The target is a pyridoxamine 5'-phosphate oxidase N-terminal domain-containing protein.

Target sequence: MLAEEMTTPARIPDQLLDLFQEPALGHVSYLNGKGQIVTFPMWVDFDGEHVLTSSPVGSRKGKRLREGAQVSVSIVSPKNPWHWVSISGHVVDVKPDENLAFIDRMAQRYMGTAYQRRTPREIFTIAIDRVSPTQSWG

Starting minibinder sequence: DDEELKLASRAFEALFRKLYSQSKNEEMKRDLLDAYESFKKNAKTATQVAHMMVGLLEIADFYLDDD

All structures and effects on binding described here come from computation, and none has been measured in an experiment.

## Variant 1: Leu57 and Asp61

With tyrosine in place of Leu57 and asparagine in place of Asp61, both in helix 3, the binder is predicted to bind worse than the starting design, which remains the baseline. Leu57 rests against target Phe40, whereas the tyrosine finds no lasting partner. Neutral asparagine gives up the salt bridges of Asp61 to target Arg60 and Lys61, and binder Val54 also leaves target Leu25. This variant alone cannot divide the cost between the changes.

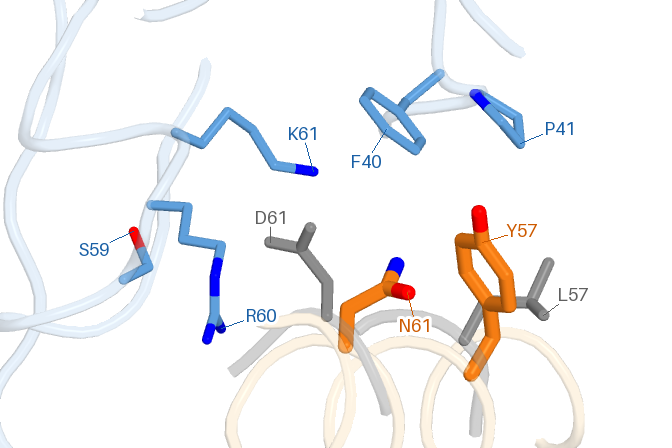
Tyrosine in place of Leu57 and asparagine in place of Asp61 near target Phe40, Arg60 and Lys61, with old side chains gray, new ones orange and target residues blue. Each close-up shows one of several predicted models, with close polar atoms joined by dashes; the description keeps to bonds found in a majority of the models.

## Variant 2: Asp67

For isoleucine in place of Asp67, predicted binding is essentially unaffected. The aspartate ends the binder's tail and has no stable contact, and isoleucine only grazes target Phe40 and Arg60. A new backbone hydrogen bond from binder Leu64 to target Arg60 brings no clear benefit, so the change is dropped.

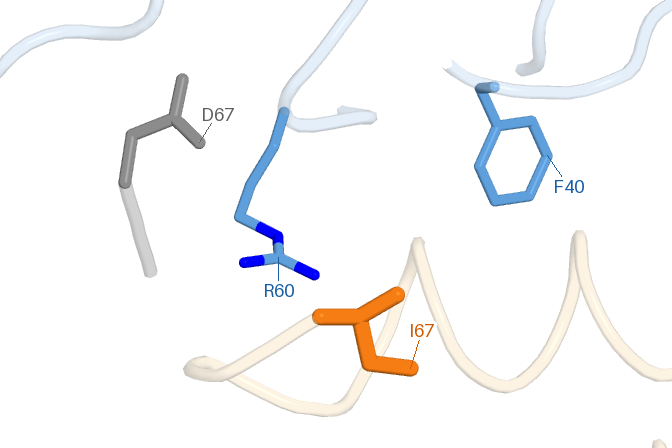
Isoleucine in place of Asp67 near target Phe40 and Arg60, with the old binder overlaid on the new pose.

## Variant 3: Met53

This variant has isoleucine in place of Met53, and its modelled binding is on par with the baseline. Neither side chain engages the target from this helix 3 position. Nearby, binder His51 gains a hydrogen bond to target Trp43, while binder Met52 loses touch with target Met111. Methionine stays.

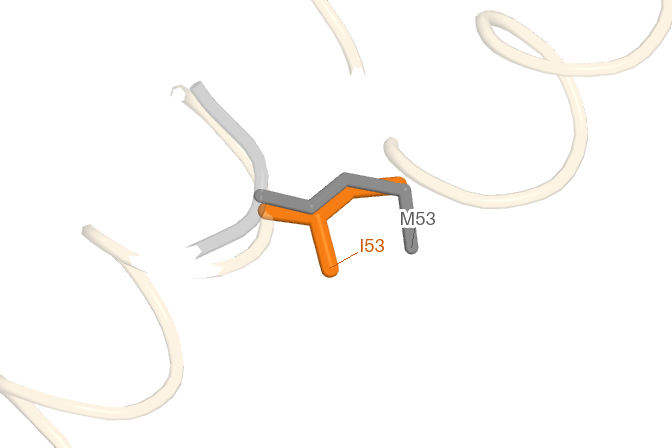
Isoleucine in place of Met53, with no target residue near enough to show.

## Variant 4: Leu57

Tyrosine goes in place of Leu57 on its own; predicted affinity falls relative to the baseline. Again the tyrosine fails to take over leucine's contact with target Phe40. Binder Asp61 also parts from Phe40, and binder Val54 from target Leu25. The larger, more polar ring probably fits poorly and unsettles its neighbours, so leucine is kept.

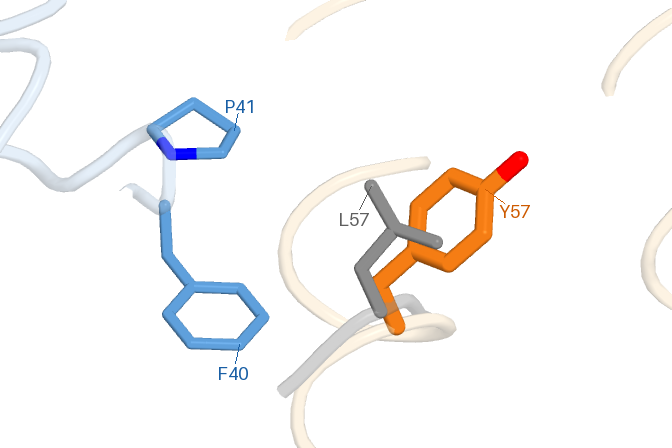
Tyrosine in place of Leu57 beside target Phe40 and Pro41.

## Variant 5: Leu64

With glycine in place of Leu64, computed binding comes out stronger than the baseline's. Either residue only brushes target Arg60 from the binder's tail. The gains lie further along, where Asp66 forms a salt bridge with target Lys63 and Asp67 settles against target Gly33. Glycine's backbone freedom may let the acidic tail reach these partners. Gly64 joins the baseline.

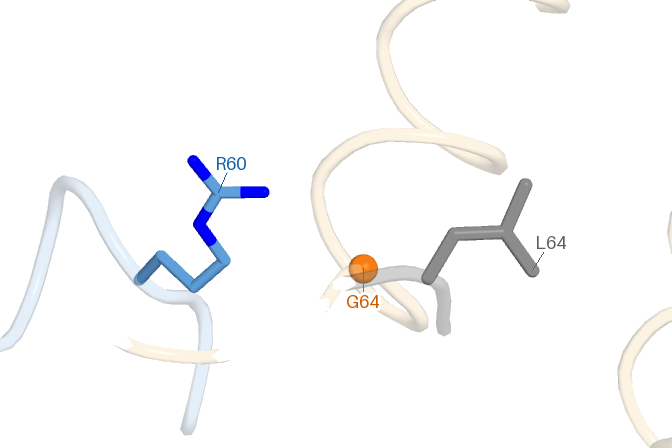
Glycine in place of Leu64 beside target Arg60.

## Variant 6: Tyr36

With arginine in place of Tyr36, the binder is expected to bind about as well as the baseline. This helix 2 position holds no lasting target contact with either residue, which probably explains why trading an aromatic ring for a positive charge matters so little. Tyrosine stays.

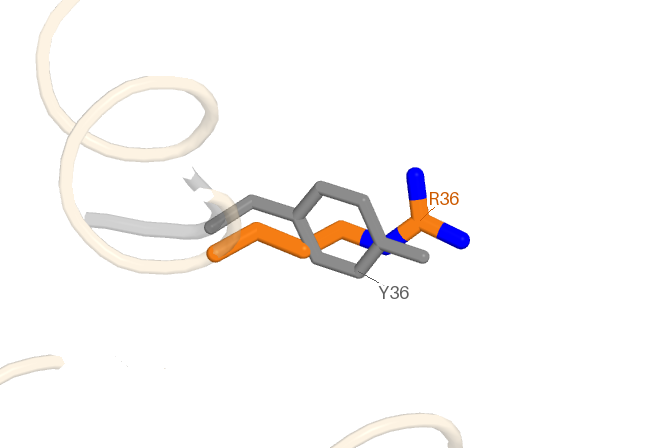
Arginine in place of Tyr36, with no target residue close enough to draw.

## Variant 7: Glu58

For aspartate in place of Glu58, predicted binding suffers badly. From helix 3, the glutamate lies against target Pro56, hydrogen-bonds to Tyr115 and pairs with the charge of Arg121. Aspartate, one carbon shorter, keeps the Pro56 and Arg121 contacts and adds a salt bridge to target Lys61, but loses the bond to Tyr115. That hydrogen bond appears to be worth more than the added charge pair. The baseline is unchanged.

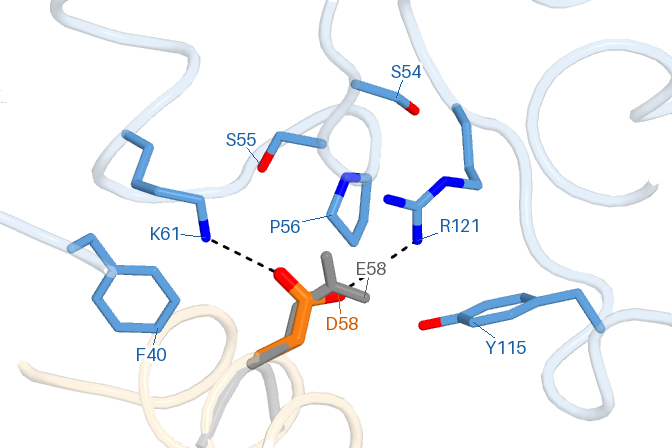
Aspartate in place of Glu58 among target Pro56, Lys61, Tyr115 and Arg121.

## Variant 8: Asp61

This variant carries only asparagine in place of Asp61, and its modelled binding is far weaker than the baseline's. The salt bridges to target Arg60 and Lys61 and the packing against Phe40 give way to a backbone hydrogen bond to Arg60. Binder Gly64 gains a similar bond, but His51, Leu57 and Asp66 lose target Met111, Phe40 and Lys63, respectively. Because asparagine is nearly the same size as aspartate, the missing charge is the likely cause. Asp61 is retained.

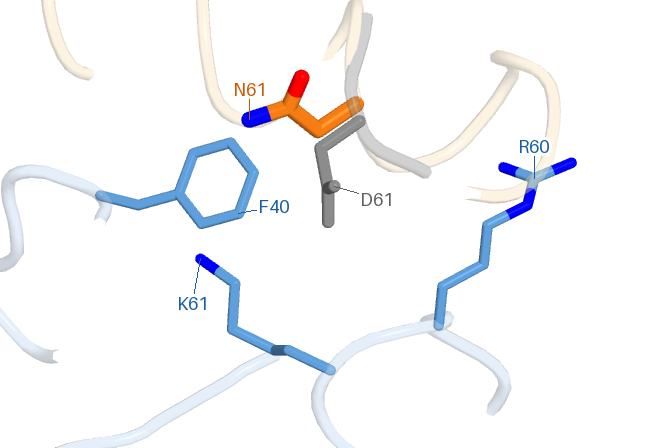
Asparagine in place of Asp61 near target Phe40, Arg60 and Lys61.

## Variant 9: Asp34 and His51

The binder takes alanine in place of Asp34 and methionine in place of His51; predicted affinity decreases. In helix 2, alanine sits against target Gln116, which the aspartate only skims. In helix 3, methionine keeps histidine's contacts with target Leu25 and Tyr110 but loses Trp43 and Met111. Binder Asp67 also lets go of target Asn32 and Gly33. Removing the histidine ring may be the costly part, but the changes are not separated here, and neither is kept.

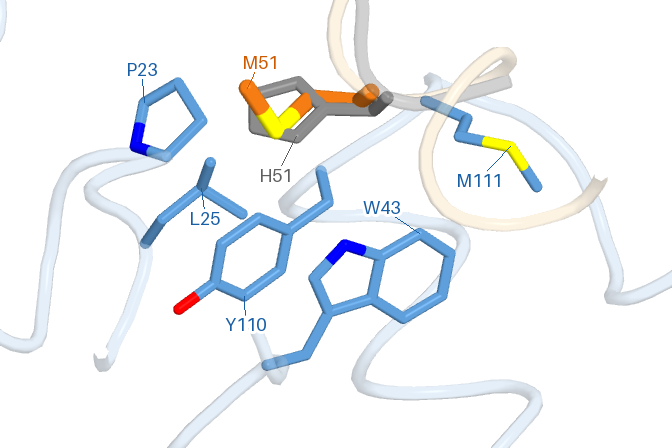
Methionine in place of His51 among target Leu25, Trp43, Tyr110 and Met111.

## Variant 10: Ile59

With tyrosine in place of Ile59, computed binding comes out much weaker than the baseline's. Both side chains lie against target Arg117, and binder Phe62 and Tyr63 even gain contacts with it. Earlier in helix 3, however, His51 loses target Trp43 and Met111, and Leu57 loses target Phe40. The bulky ring may shift the helix off this hydrophobic surface, though the contacts do not fully explain so large a drop. Isoleucine stays.

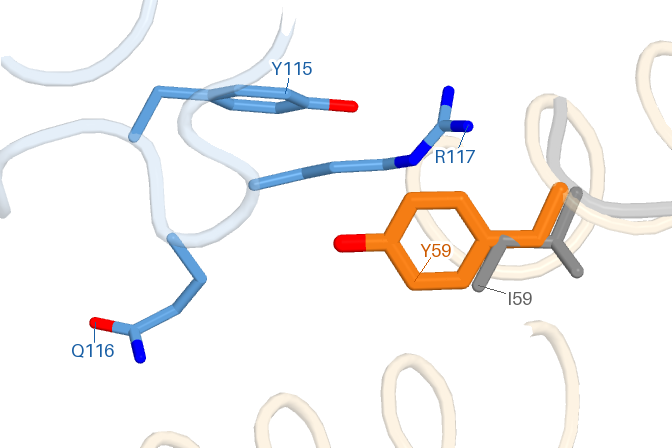
Tyrosine in place of Ile59 beside target Tyr115, Gln116 and Arg117.

## Variant 11: Glu58 and Gly64

With aspartate in place of Glu58 and tyrosine in place of Gly64, the binder is predicted to bind worse. Asp58 again trades the hydrogen bond to target Tyr115 for a salt bridge to target Lys61. Tyr64 leans on target Arg60, and binder Asp61 gains hydrogen bonds to the target backbone, but the binder's tail loses contacts with target Arg60, Lys63 and Gly33. The drop is smaller than with Asp58 alone, suggesting that tyrosine partly compensates in this setting. Neither change is carried forward.

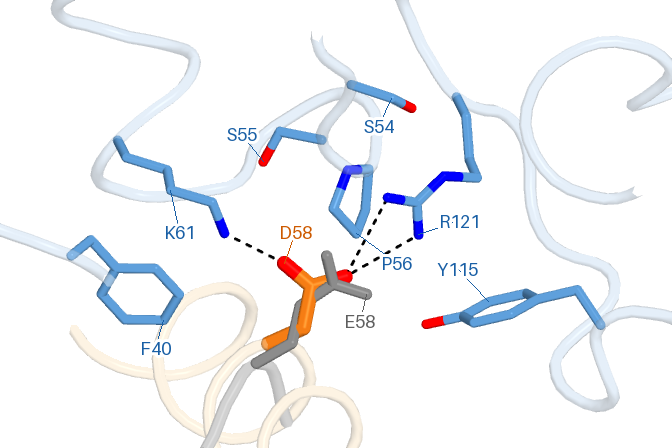
Aspartate in place of Glu58, with target Pro56, Lys61, Tyr115 and Arg121 around it.

## Variant 12: Asp34

For asparagine in place of Asp34, modelled binding is about unchanged. Both residues make only glancing contact with target Gln116, and no other contacts shift. The negative charge seems dispensable at this edge of the interface, where it forms no salt bridge to the target. The baseline keeps aspartate.

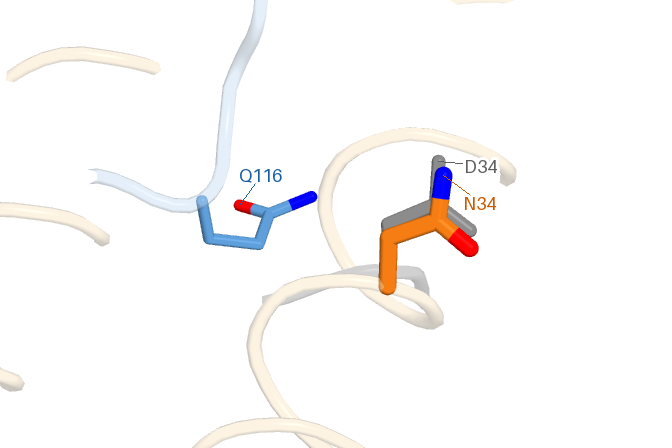
Asparagine in place of Asp34 beside target Gln116.

## Variant 13: Gly55

This variant puts proline in place of Gly55, and its predicted binding is stronger than the baseline's. Glycine offers the target no side chain, whereas the proline ring nestles against target Trp43, Met111 and Tyr115. Binder Val54 also reaches Trp43, although His51 loses its packing on Trp43 and Met111, and Asp67 its packing on target Gly33. Proline usually strains a helix, but covering this hydrophobic patch apparently outweighs any cost to helix 3. Pro55 joins Gly64 in the baseline.

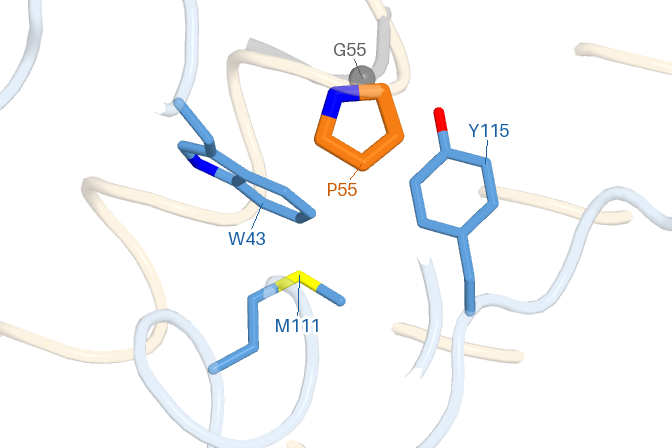
Proline in place of Gly55 against target Trp43, Met111 and Tyr115.

## Variant 14: Asp65

Methionine goes in place of Asp65 in the binder's tail; computed affinity roughly matches the baseline. The backbone hydrogen bond to target Arg60 disappears, and methionine finds no partner. Binder His51 gains contacts with target Pro23, Trp43 and Tyr110, while Pro55, Leu57 and Ile59 lose target Met111, Phe40 and Arg117, respectively. These shifts may cancel out. Aspartate stays.

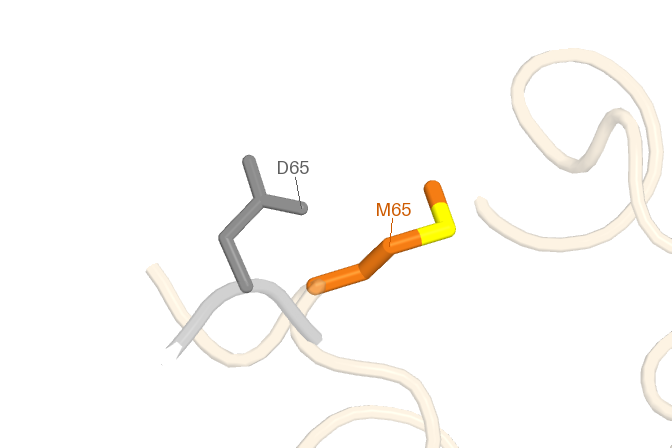
Methionine in place of Asp65, with the old binder overlaid on the new pose and no target residue near enough to show.

## Variant 15: Pro55

With isoleucine in place of Pro55, predicted binding comes out weaker than the baseline's. Isoleucine still meets target Met111 and Tyr115, but both this position and binder Val54 lose target Trp43. Binder His51 regains Trp43 and Glu58 adds a salt bridge to target Arg117, without making up the difference. The compact ring seems to fit here better than a branched hydrophobic chain, and proline is kept.

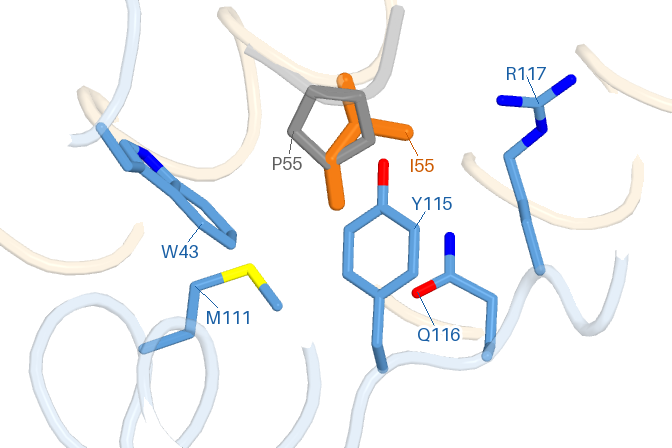
Isoleucine in place of Pro55 near target Trp43, Met111 and Tyr115.

## Variant 16: Ser38 and Glu58

With histidine in place of Ser38 and aspartate in place of Glu58, the binder is expected to bind better than the baseline. In helix 2, serine touches only target Gln116, while histidine also reaches Met111 and Thr113 and hydrogen-bonds to the latter. Asp58 pairs with target Lys61 and Arg121, and this time keeps the hydrogen bond to Tyr115. Binder His51 gains contacts with target Pro23, Trp43 and Tyr110, while Pro55 leaves target Met111, and Leu57 and Asp61 leave target Phe40.

The preserved Tyr115 bond may explain why aspartate is now tolerated. However, His38 is never tested alone, and the earlier Asp58 variants lack Pro55, so neither change can take sole credit. Both are kept.

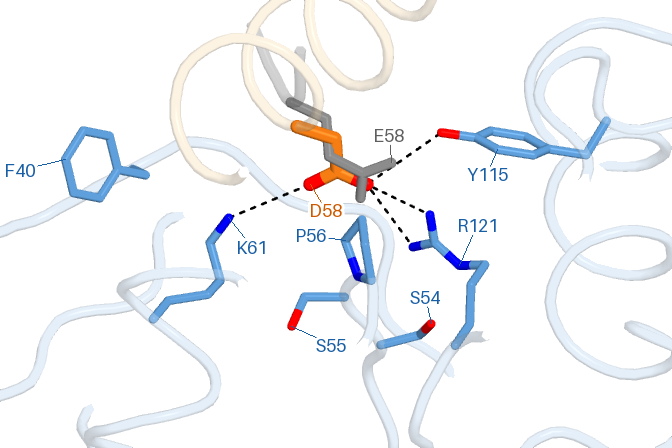
Aspartate in place of Glu58 near target Pro56, Lys61, Tyr115 and Arg121.

## The final design

The best design is variant 16, which carries His38, Pro55, Asp58 and Gly64. Its predicted binding is far better than that of the starting design, and its interface is modelled with confidence.

Final sequence: DDEELKLASRAFEALFRKLYSQSKNEEMKRDLLDAYEHFKKNAKTATQVAHMMVPLLDIADFYGDDD

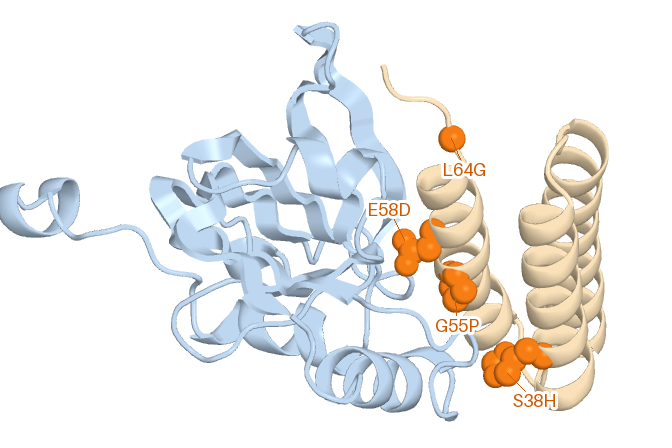
The whole final complex, with the target pale blue, the binder pale orange and the side chains that differ from the start as orange spheres.

The predictions favor a binder whose helix 3 combines acidic residues with closely fitted packing. Position 61 needs a negative charge facing target Arg60 and Lys61. Position 58 needs an acid that pairs with target Arg121 while still reaching Tyr115. Compact proline at 55 suits target Trp43 and Tyr115, supported by histidine at 51 and aliphatic side chains at 57 and 59.

On helix 2, Asp31 pairs with target Arg117, and histidine at 38 is favored at least in company with Asp58. Glycine is preferred to leucine at 64, ahead of the acidic tail. Single changes at binder positions 34, 36, 53, 65 and 67 make little predicted difference. The predictions argue against tyrosine at 57 or 59, isoleucine in place of Pro55, removing the charge at 61, and shortening the acid at 58 when that costs its hydrogen bond to target Tyr115.